Student: A tyrosine stands out on one helix of the target site, near a stretch rich in leucine and isoleucine. The protein is a nucleotide-binding universal stress protein of the UspA family, from Rhizobiaceae.

The target sequence is MYKHILIPTDGSELATEALEKALDLAVEMSAKATVLVVVEPLQAITLNPSGLEIAYAEYDRQVEEAAKGILADAKAAAEKRGVDVDLEKITSTNPAQVIVDVSAKHECDLIAIGSRGRSGISAFMLGSVTLKVLALTKTPVLVYR

The 77-residue starting minibinder is SLTPIGARILKNVIRLLKRLRRAAKRRIKENPGDKDTVRRNKKLMRDIRELKGRIASVIIERGSPEDAADARDLMAN

The predicted pose of the binder on its target:
Amino acid sequence: MYKHILIPTDGSELATEALEKALDLAVEMSAKATVLVVVEPLQAITLNPSGLEIAYAEYDRQVEEAAKGILADAKAAAEKRGVDVDLEKITSTNPAQVIVDVSAKHECDLIAIGSRGRSGISAFMLGSVTLKVLALTKTPVLVYR
Amino acid sequence: SLTPIGARILKNVIRLLKRLRRAAKRRIKENPGDKDTVRRNKKLMRDIRELKGRIASVIIERGSPEDAADARDLMAN
């Protein structure tokens, strides 16, 4: 019996479908959920050279707006179902480690992840984040394909 | 695994970088005798080219075929 489900999402169609299915599971289990958005900083691509601050600021502004929208939609989906939900946004270059750390922080007993499955051969492959999460934790991982 | 939202944001950053490059080029043209201004803006244009290239590579490698085509078009102009 699961009591607290961690649901990472990136706002993609697959991740949104996985989120909705994980929330339906939370209803069946009378579990609460934590919805997590992990964003990558633009600085992960290159150093912040002098004179480009406005580009980094614009990236940050748009990412913050997008993350806020993703989390608001997740909150609405949880409220529609009567699921108790926590919302988290974390900026990091290592999304798999963040997923594991947030899972431990909230004492989640299940991690529910949508896997990438839409490109040619990738229908049979887990996403690279999902594979790394499986390698880093003993917490059960439910993969929606 | 670049989402459509992520790709849109990165494409918008490329568009902003193109505007900044044009502004830097204008400052050089308008201040040809100011060696410090010319030097700083030439460095800025090089840094812009490098960042645009890295962002485009992310979109091409991780985005949809449509987003990759868009990134290539943005870099060609």

How do they meet?

Tutor: The binder's first helix lies against target Tyr59 and its neighbours, and the second against the stretch from Leu42 to Leu52. All structures and outcomes here are computed, so however plausible, they remain unmeasured.

Student: Does L44I+E50S+L51Y improve binding, or is it a liability?

Tutor: It's a predicted liability. On the second helix, binder Ile44 loses the contact leucine makes with target Gly51, while Tyr51 still meets target Thr46 and Leu52. Binder position 50 has no steady contact either way. Binder Leu17 also leaves target Ala55, so poorer packing may be the cost.

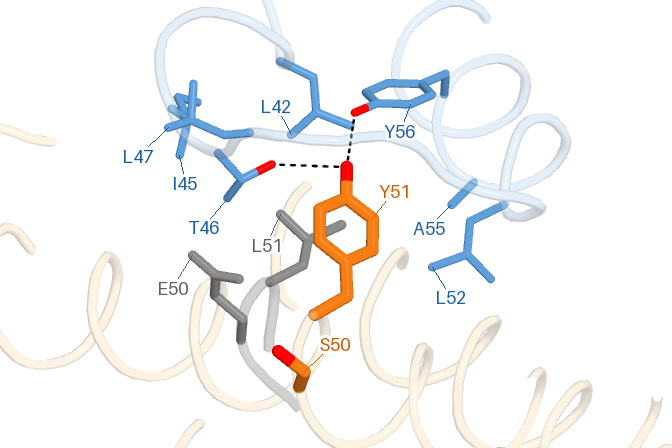
L51Y and E50S near target Thr46 and Leu52, with old side chains gray, new ones orange and target residues blue. These views use one predicted model apiece and draw its polar contacts as dashes; the text counts only contacts that most of the models share.

Student: After S1N+L44H+D47L+L51K, how well does this binder bind?

Tutor: Probably far less well, and no reliable pose emerges. Binder Ser1 has no steady contact and Asp47 only grazes the target, but Leu44 rests on target Gly51, and Leu51 on Thr46 and Leu52. Histidine and lysine may be too polar for those seats.

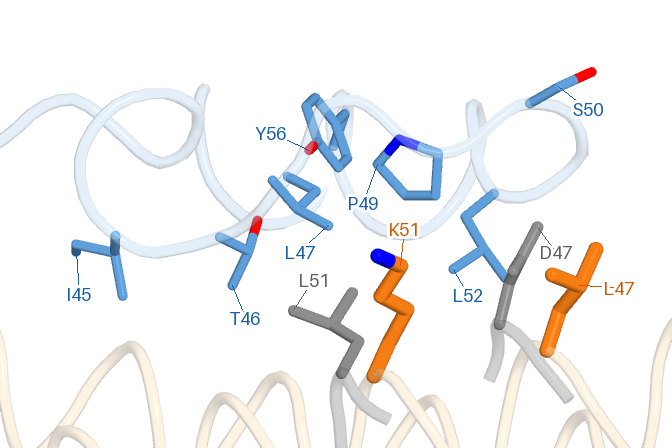
L51K and D47L with target Thr46, Ser50 and Leu52.

Student: Would you tag the D47N variant better, worse or a tie?

Tutor: A predicted tie. Binder Asp47 skims target Ser50 and Leu52. Asparagine, which can donate hydrogen bonds, makes one to the Ser50 backbone and touches Pro49, yet brings no clear gain. The starting design stays.

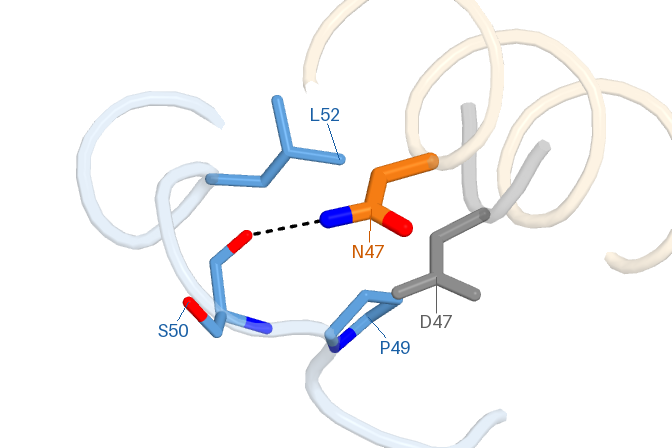
D47N beside target Pro49, Ser50 and Leu52.

Student: Summarise the binding consequence of V13I.

Tutor: Enhanced binding is predicted. Binder Val13, on the first helix, lies against target Tyr59. Isoleucine keeps that contact and reaches Glu58 too, so its extra carbon probably fills spare room. This becomes the best design so far.

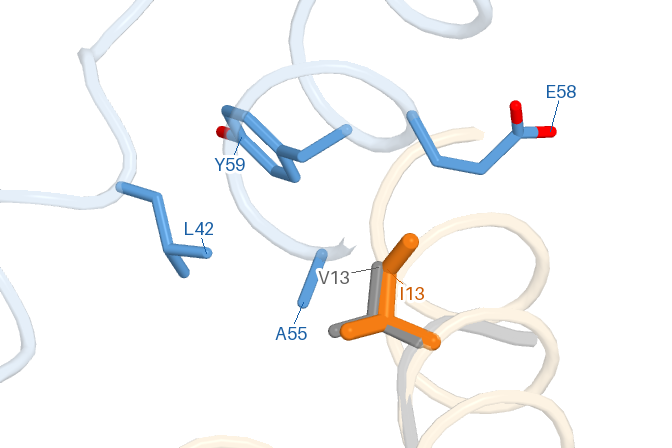
V13I beside target Glu58 and Tyr59.

Student: What does N12S do to the interaction?

Tutor: Nothing notable; it is predicted to hold. Asparagine and serine at binder position 12 both hydrogen-bond to target Gln62, so either small polar group seems to serve. Asn12 stays.

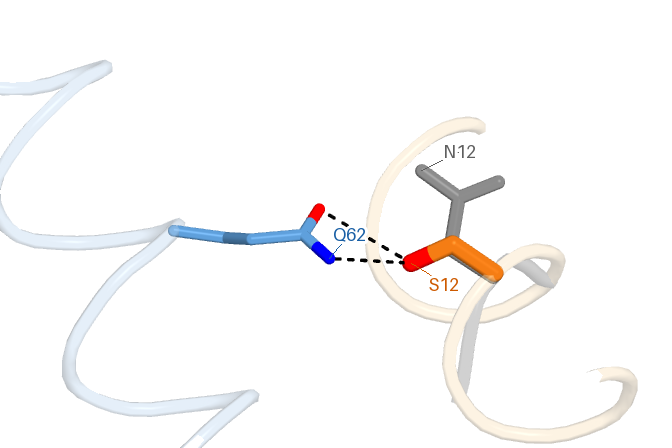
N12S next to target Gln62.

Student: Is I9Y+I13K+V58R worse at binding than the best design so far?

Tutor: Yes, it is predicted to be far worse, with no dependable pose. Binder Ile9 normally nestles among target Tyr59, Gln62 and Val63, Ile13 meets Glu58 and Tyr59, and Val58 covers Ile45. A bulky ring and two positive charges plausibly disrupt that nonpolar packing.

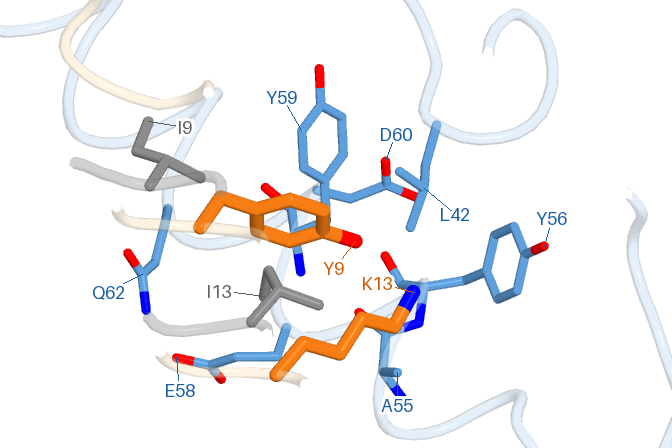
I9Y and I13K laid onto the earlier design's pose, near target Glu58, Tyr59 and Gln62.

Student: Is I9L+E50D+L51N+I55A a help or a liability?

Tutor: A large predicted liability, leaving the pose uncertain. Binder Glu50 has no steady contact to lose, and Ile55 only brushes target Thr46. But leucine reshapes the side chain facing target Tyr59, and asparagine replaces the Leu51 that covers target Leu52. Either could matter.

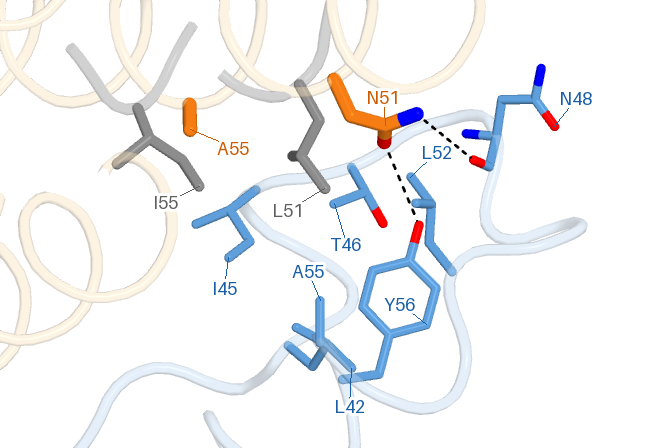
L51N and I55A with target Leu42, Thr46 and Leu52.

Student: How well does it bind after L16Y?

Tutor: Probably about as well as before. Binder Leu16 touches target Glu58, and tyrosine adds Ile54, while binder Asp47 settles against target Leu52. There seems to be room for a ring but little reward, and leucine stays.

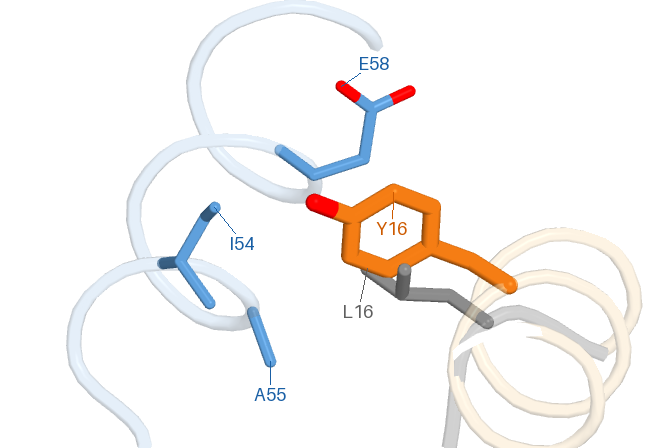
L16Y beside target Ile54, Ala55 and Glu58.

Student: Better, worse or tie for G6K+R8M+R26Q+R54K?

Tutor: Better, by prediction, and all four carry forward. Binder Lys6 forms a salt bridge with target Glu40, where glycine has no steady contact. Lys54 keeps arginine's contact with target Thr46 and adds a hydrogen bond to it. Binder positions 8 and 26 remain off the interface, while Thr3 gains target Ser12 and Leu16 gains Ile54. The new polar pairings may help, but no substitution is isolated.

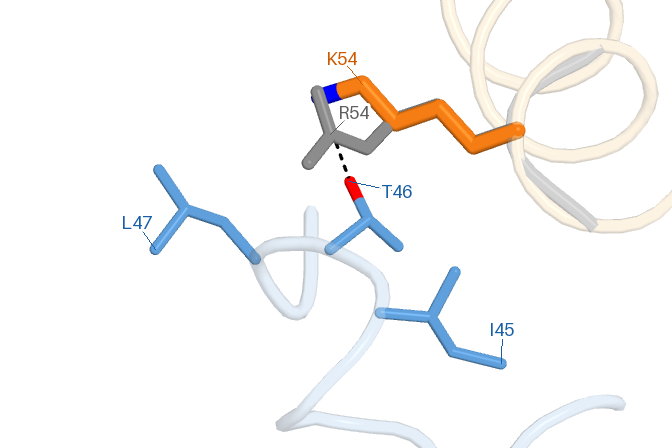
R54K near target Ile45, Thr46 and Leu47.

Student: What is the consequence of K6L+N12H+D47L+I48F?

Tutor: Greatly reduced binding is predicted. Binder Leu6 trades the salt bridge for contact with target Ile45 and Tyr59. His12 shifts its hydrogen bond from target Gln62 to Glu58, Leu47 moves from Pro49 to Leu52, and Phe48 touches Leu52 as isoleucine does. Binder Leu16 loses target Ile54 and Ala55, and Thr3 loses Ser12, suggesting that the first helix sits less snugly.

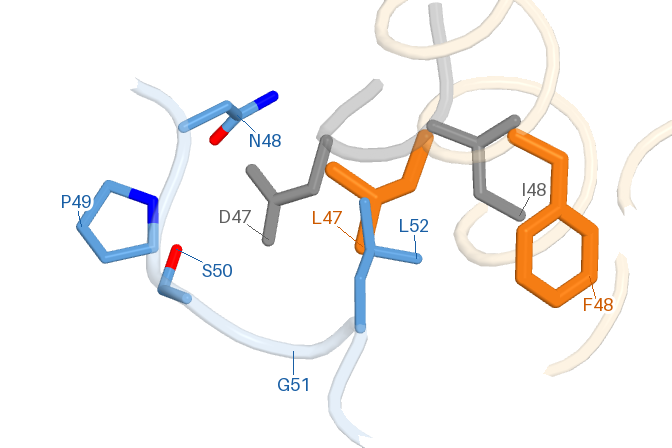
D47L and I48F beside the target loop from Asn48 to Leu52.

Student: Say what I9M+L16P+L17H+L20Q does to the interaction.

Tutor: It is expected to loosen it greatly, and no trustworthy pose remains. Binder Leu16 and Leu17 normally share target Ala55, and Leu20 just reaches Leu52. Proline probably distorts the first helix, histidine and glutamine make its face more polar, and methionine alters the fit against target Tyr59.

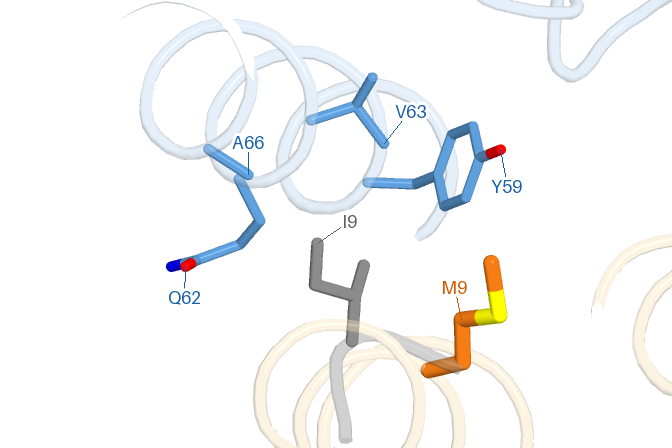
I9M with target Tyr59, Gln62, Val63 and Ala66.

Student: Is I5T+D47N+V58I worse than the best design so far?

Tutor: No, it is predicted to be better, and all three are kept. Binder position 5 grazes target Ala66 either way. Asn47 exchanges contact with target Pro49 for Leu52 and a hydrogen bond to the Ser50 backbone. Ile58, like valine, covers target Ile45, which now also receives binder Leu51 and, at its backbone, a hydrogen bond from Lys54. Binder Leu44 and Ile48 ease off target Leu52, and Leu51 off Thr46.

Student: But D47N alone is a predicted tie.

Tutor: Yes, on the starting design. The gain may come from closer packing around target Ile45, but it belongs to the combination.

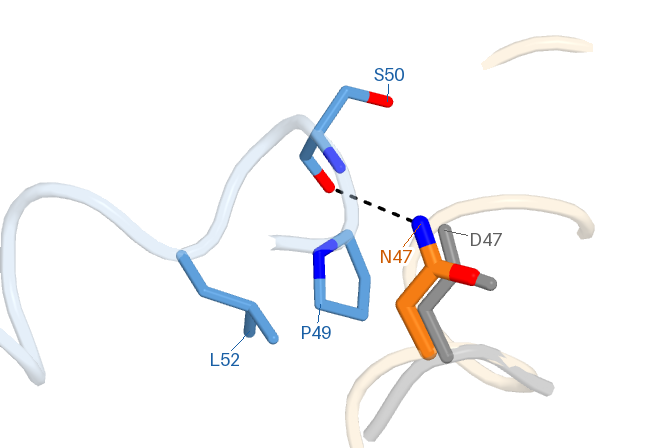
D47N alongside target Pro49, Ser50 and Leu52.

Student: Does L10A improve binding, or count against it?

Tutor: It counts against it in the prediction. Binder Leu10 leans on target Tyr59, and alanine makes no steady contact. With nothing else substituted, this suggests that covering the aromatic ring matters. Leucine stays.

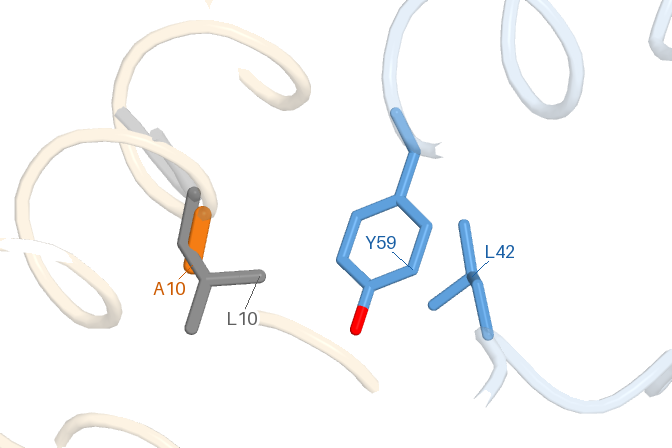
L10A near target Leu42 and Tyr59.

Student: And how does it bind after T3Y+I9T+N47M+I55F?

Tutor: Probably far less well, and the pose shifts. In the binder's opening loop, Tyr3 leaves target Asp10 and Ser12 for Gly11, Ala66, Gly69 and Ile70. Binder Thr9 keeps target Gln62 but loses Tyr59 and Val63. Met47 touches target Pro49 without the backbone hydrogen bond, and Phe55 stays on Leu42. Binder Leu44 and Ile48 regain target Leu52, but Leu51 loses both partners and Lys54 its hydrogen bond. The fresh contacts apparently cannot replace the old.

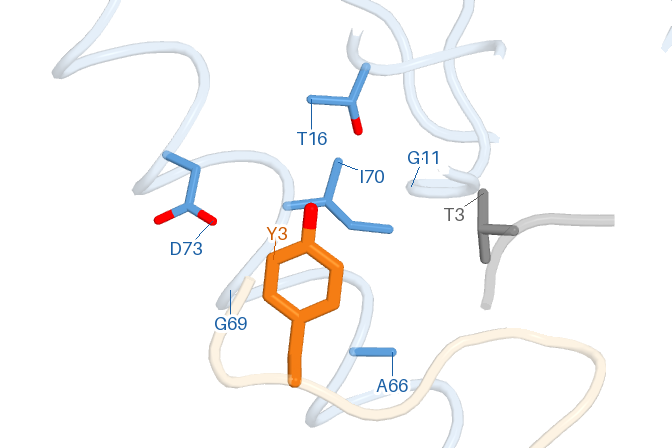
T3Y, with the old binder laid onto the new pose, near target Gly11, Ala66, Gly69 and Ile70.

Student: Which tag fits K6L+L44D+K54R: better, worse or tie?

Tutor: Worse, as modelled. Binder Lys6 by now only brushes target Tyr59, so leucine, which packs there, breaks no salt bridge. Asp44 loses target Gly51, and Arg54 touches Thr46, giving up lysine's packing and backbone hydrogen bond at Ile45. Binder Leu51 likewise slides from Ile45 to Thr46, while Ile48 gains Leu52. Uncovering Gly51 and Ile45 may explain the decline.

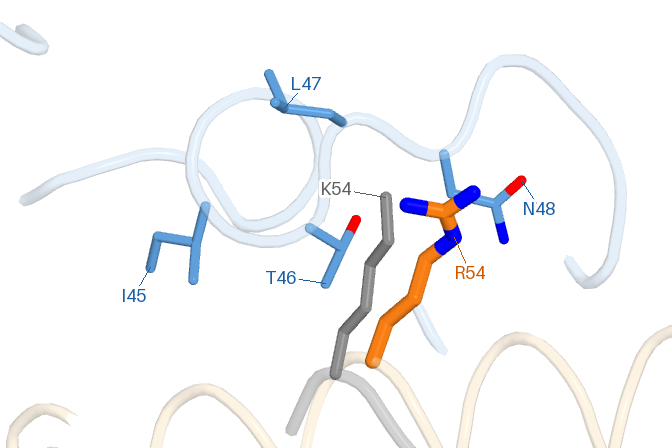
K54R with target Ile45, Thr46, Leu47 and Asn48.

Student: Sum up the effect of I9M+L17R+I48R.

Tutor: Much reduced binding is predicted, with no convincing pose. Arginines replace binder Leu17, on target Ala55, and Ile48, at the edge of Leu52. Those nonpolar partners offer nothing to balance a charge. Methionine may also fit against target Tyr59 less well than branched Ile9.

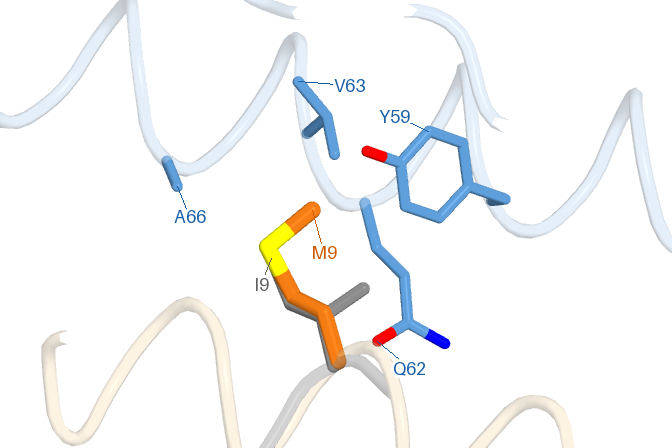
I9M laid onto the earlier design's pose, near target Tyr59, Gln62 and Val63.

Student: What does L10Q+L51F+K54E+I55V do to the interaction?

Tutor: It is predicted to loosen it greatly. Binder Gln10 leaves target Tyr59 and only grazes Ile45, echoing the loss with alanine. Phe51 touches target Leu42, Thr46 and Leu52 but drops Ile45. Glu54 moves its packing and hydrogen bond from Ile45 to Thr46, and the shorter Val55 loses Leu42. Less cover on Tyr59 and Ile45 is a plausible cause.

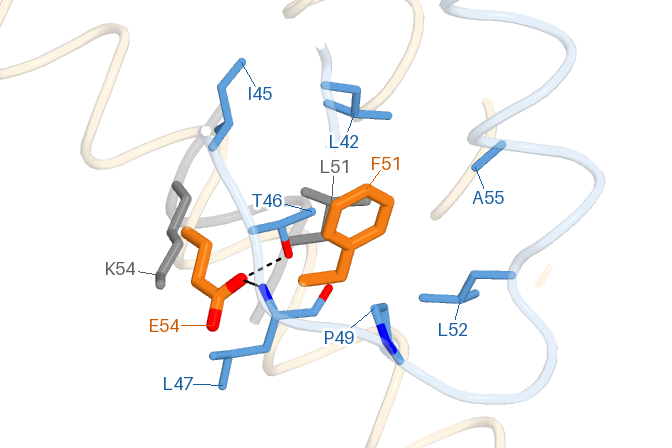
L51F and K54E with target Leu42, Ile45, Thr46 and Leu52.

Student: Which design is best overall?

Tutor: The one combining V13I, G6K+R8M+R26Q+R54K and I5T+D47N+V58I. It is predicted to bind far better than the start, with a confidently modelled interface.

Its sequence is SLTPTKAMILKNIIRLLKRLRRAAKQRIKENPGDKDTVRRNKKLMRNIRELKGKIASIIIERGSPEDAADARDLMAN

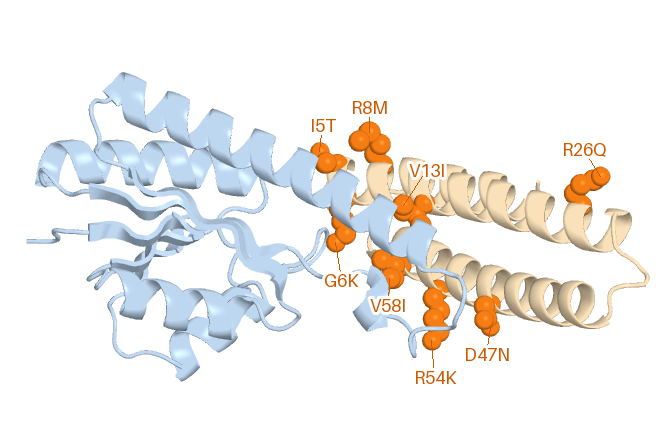
The whole final complex, with the target pale blue, the binder pale orange and side chains that differ from the start as orange spheres.

Student: So what does this target want from a binder?

Tutor: The predictions favor aliphatic side chains around target Tyr59, from binder Ile9, Leu10 and Ile13, with single substitutions supporting the last two. Binder Leu16 and Leu17 continue that face over target Ala55. Position 16 tolerates tyrosine, and position 12 takes asparagine or serine to pair with target Gln62.

On the second helix, they favor binder Leu51, Ile55 and Ile58 over target Leu42, Ile45 and Leu52, Leu44 on Gly51, and Lys54 and Asn47 hydrogen-bonding to the target backbone. That evidence is less direct, coming mostly from grouped substitutions.

They disfavor shrinking binder Leu10, and combinations that replace Ile9 or Leu51, put charges on the nonpolar face or place proline within a helix. An extra contact alone does not guarantee a predicted gain.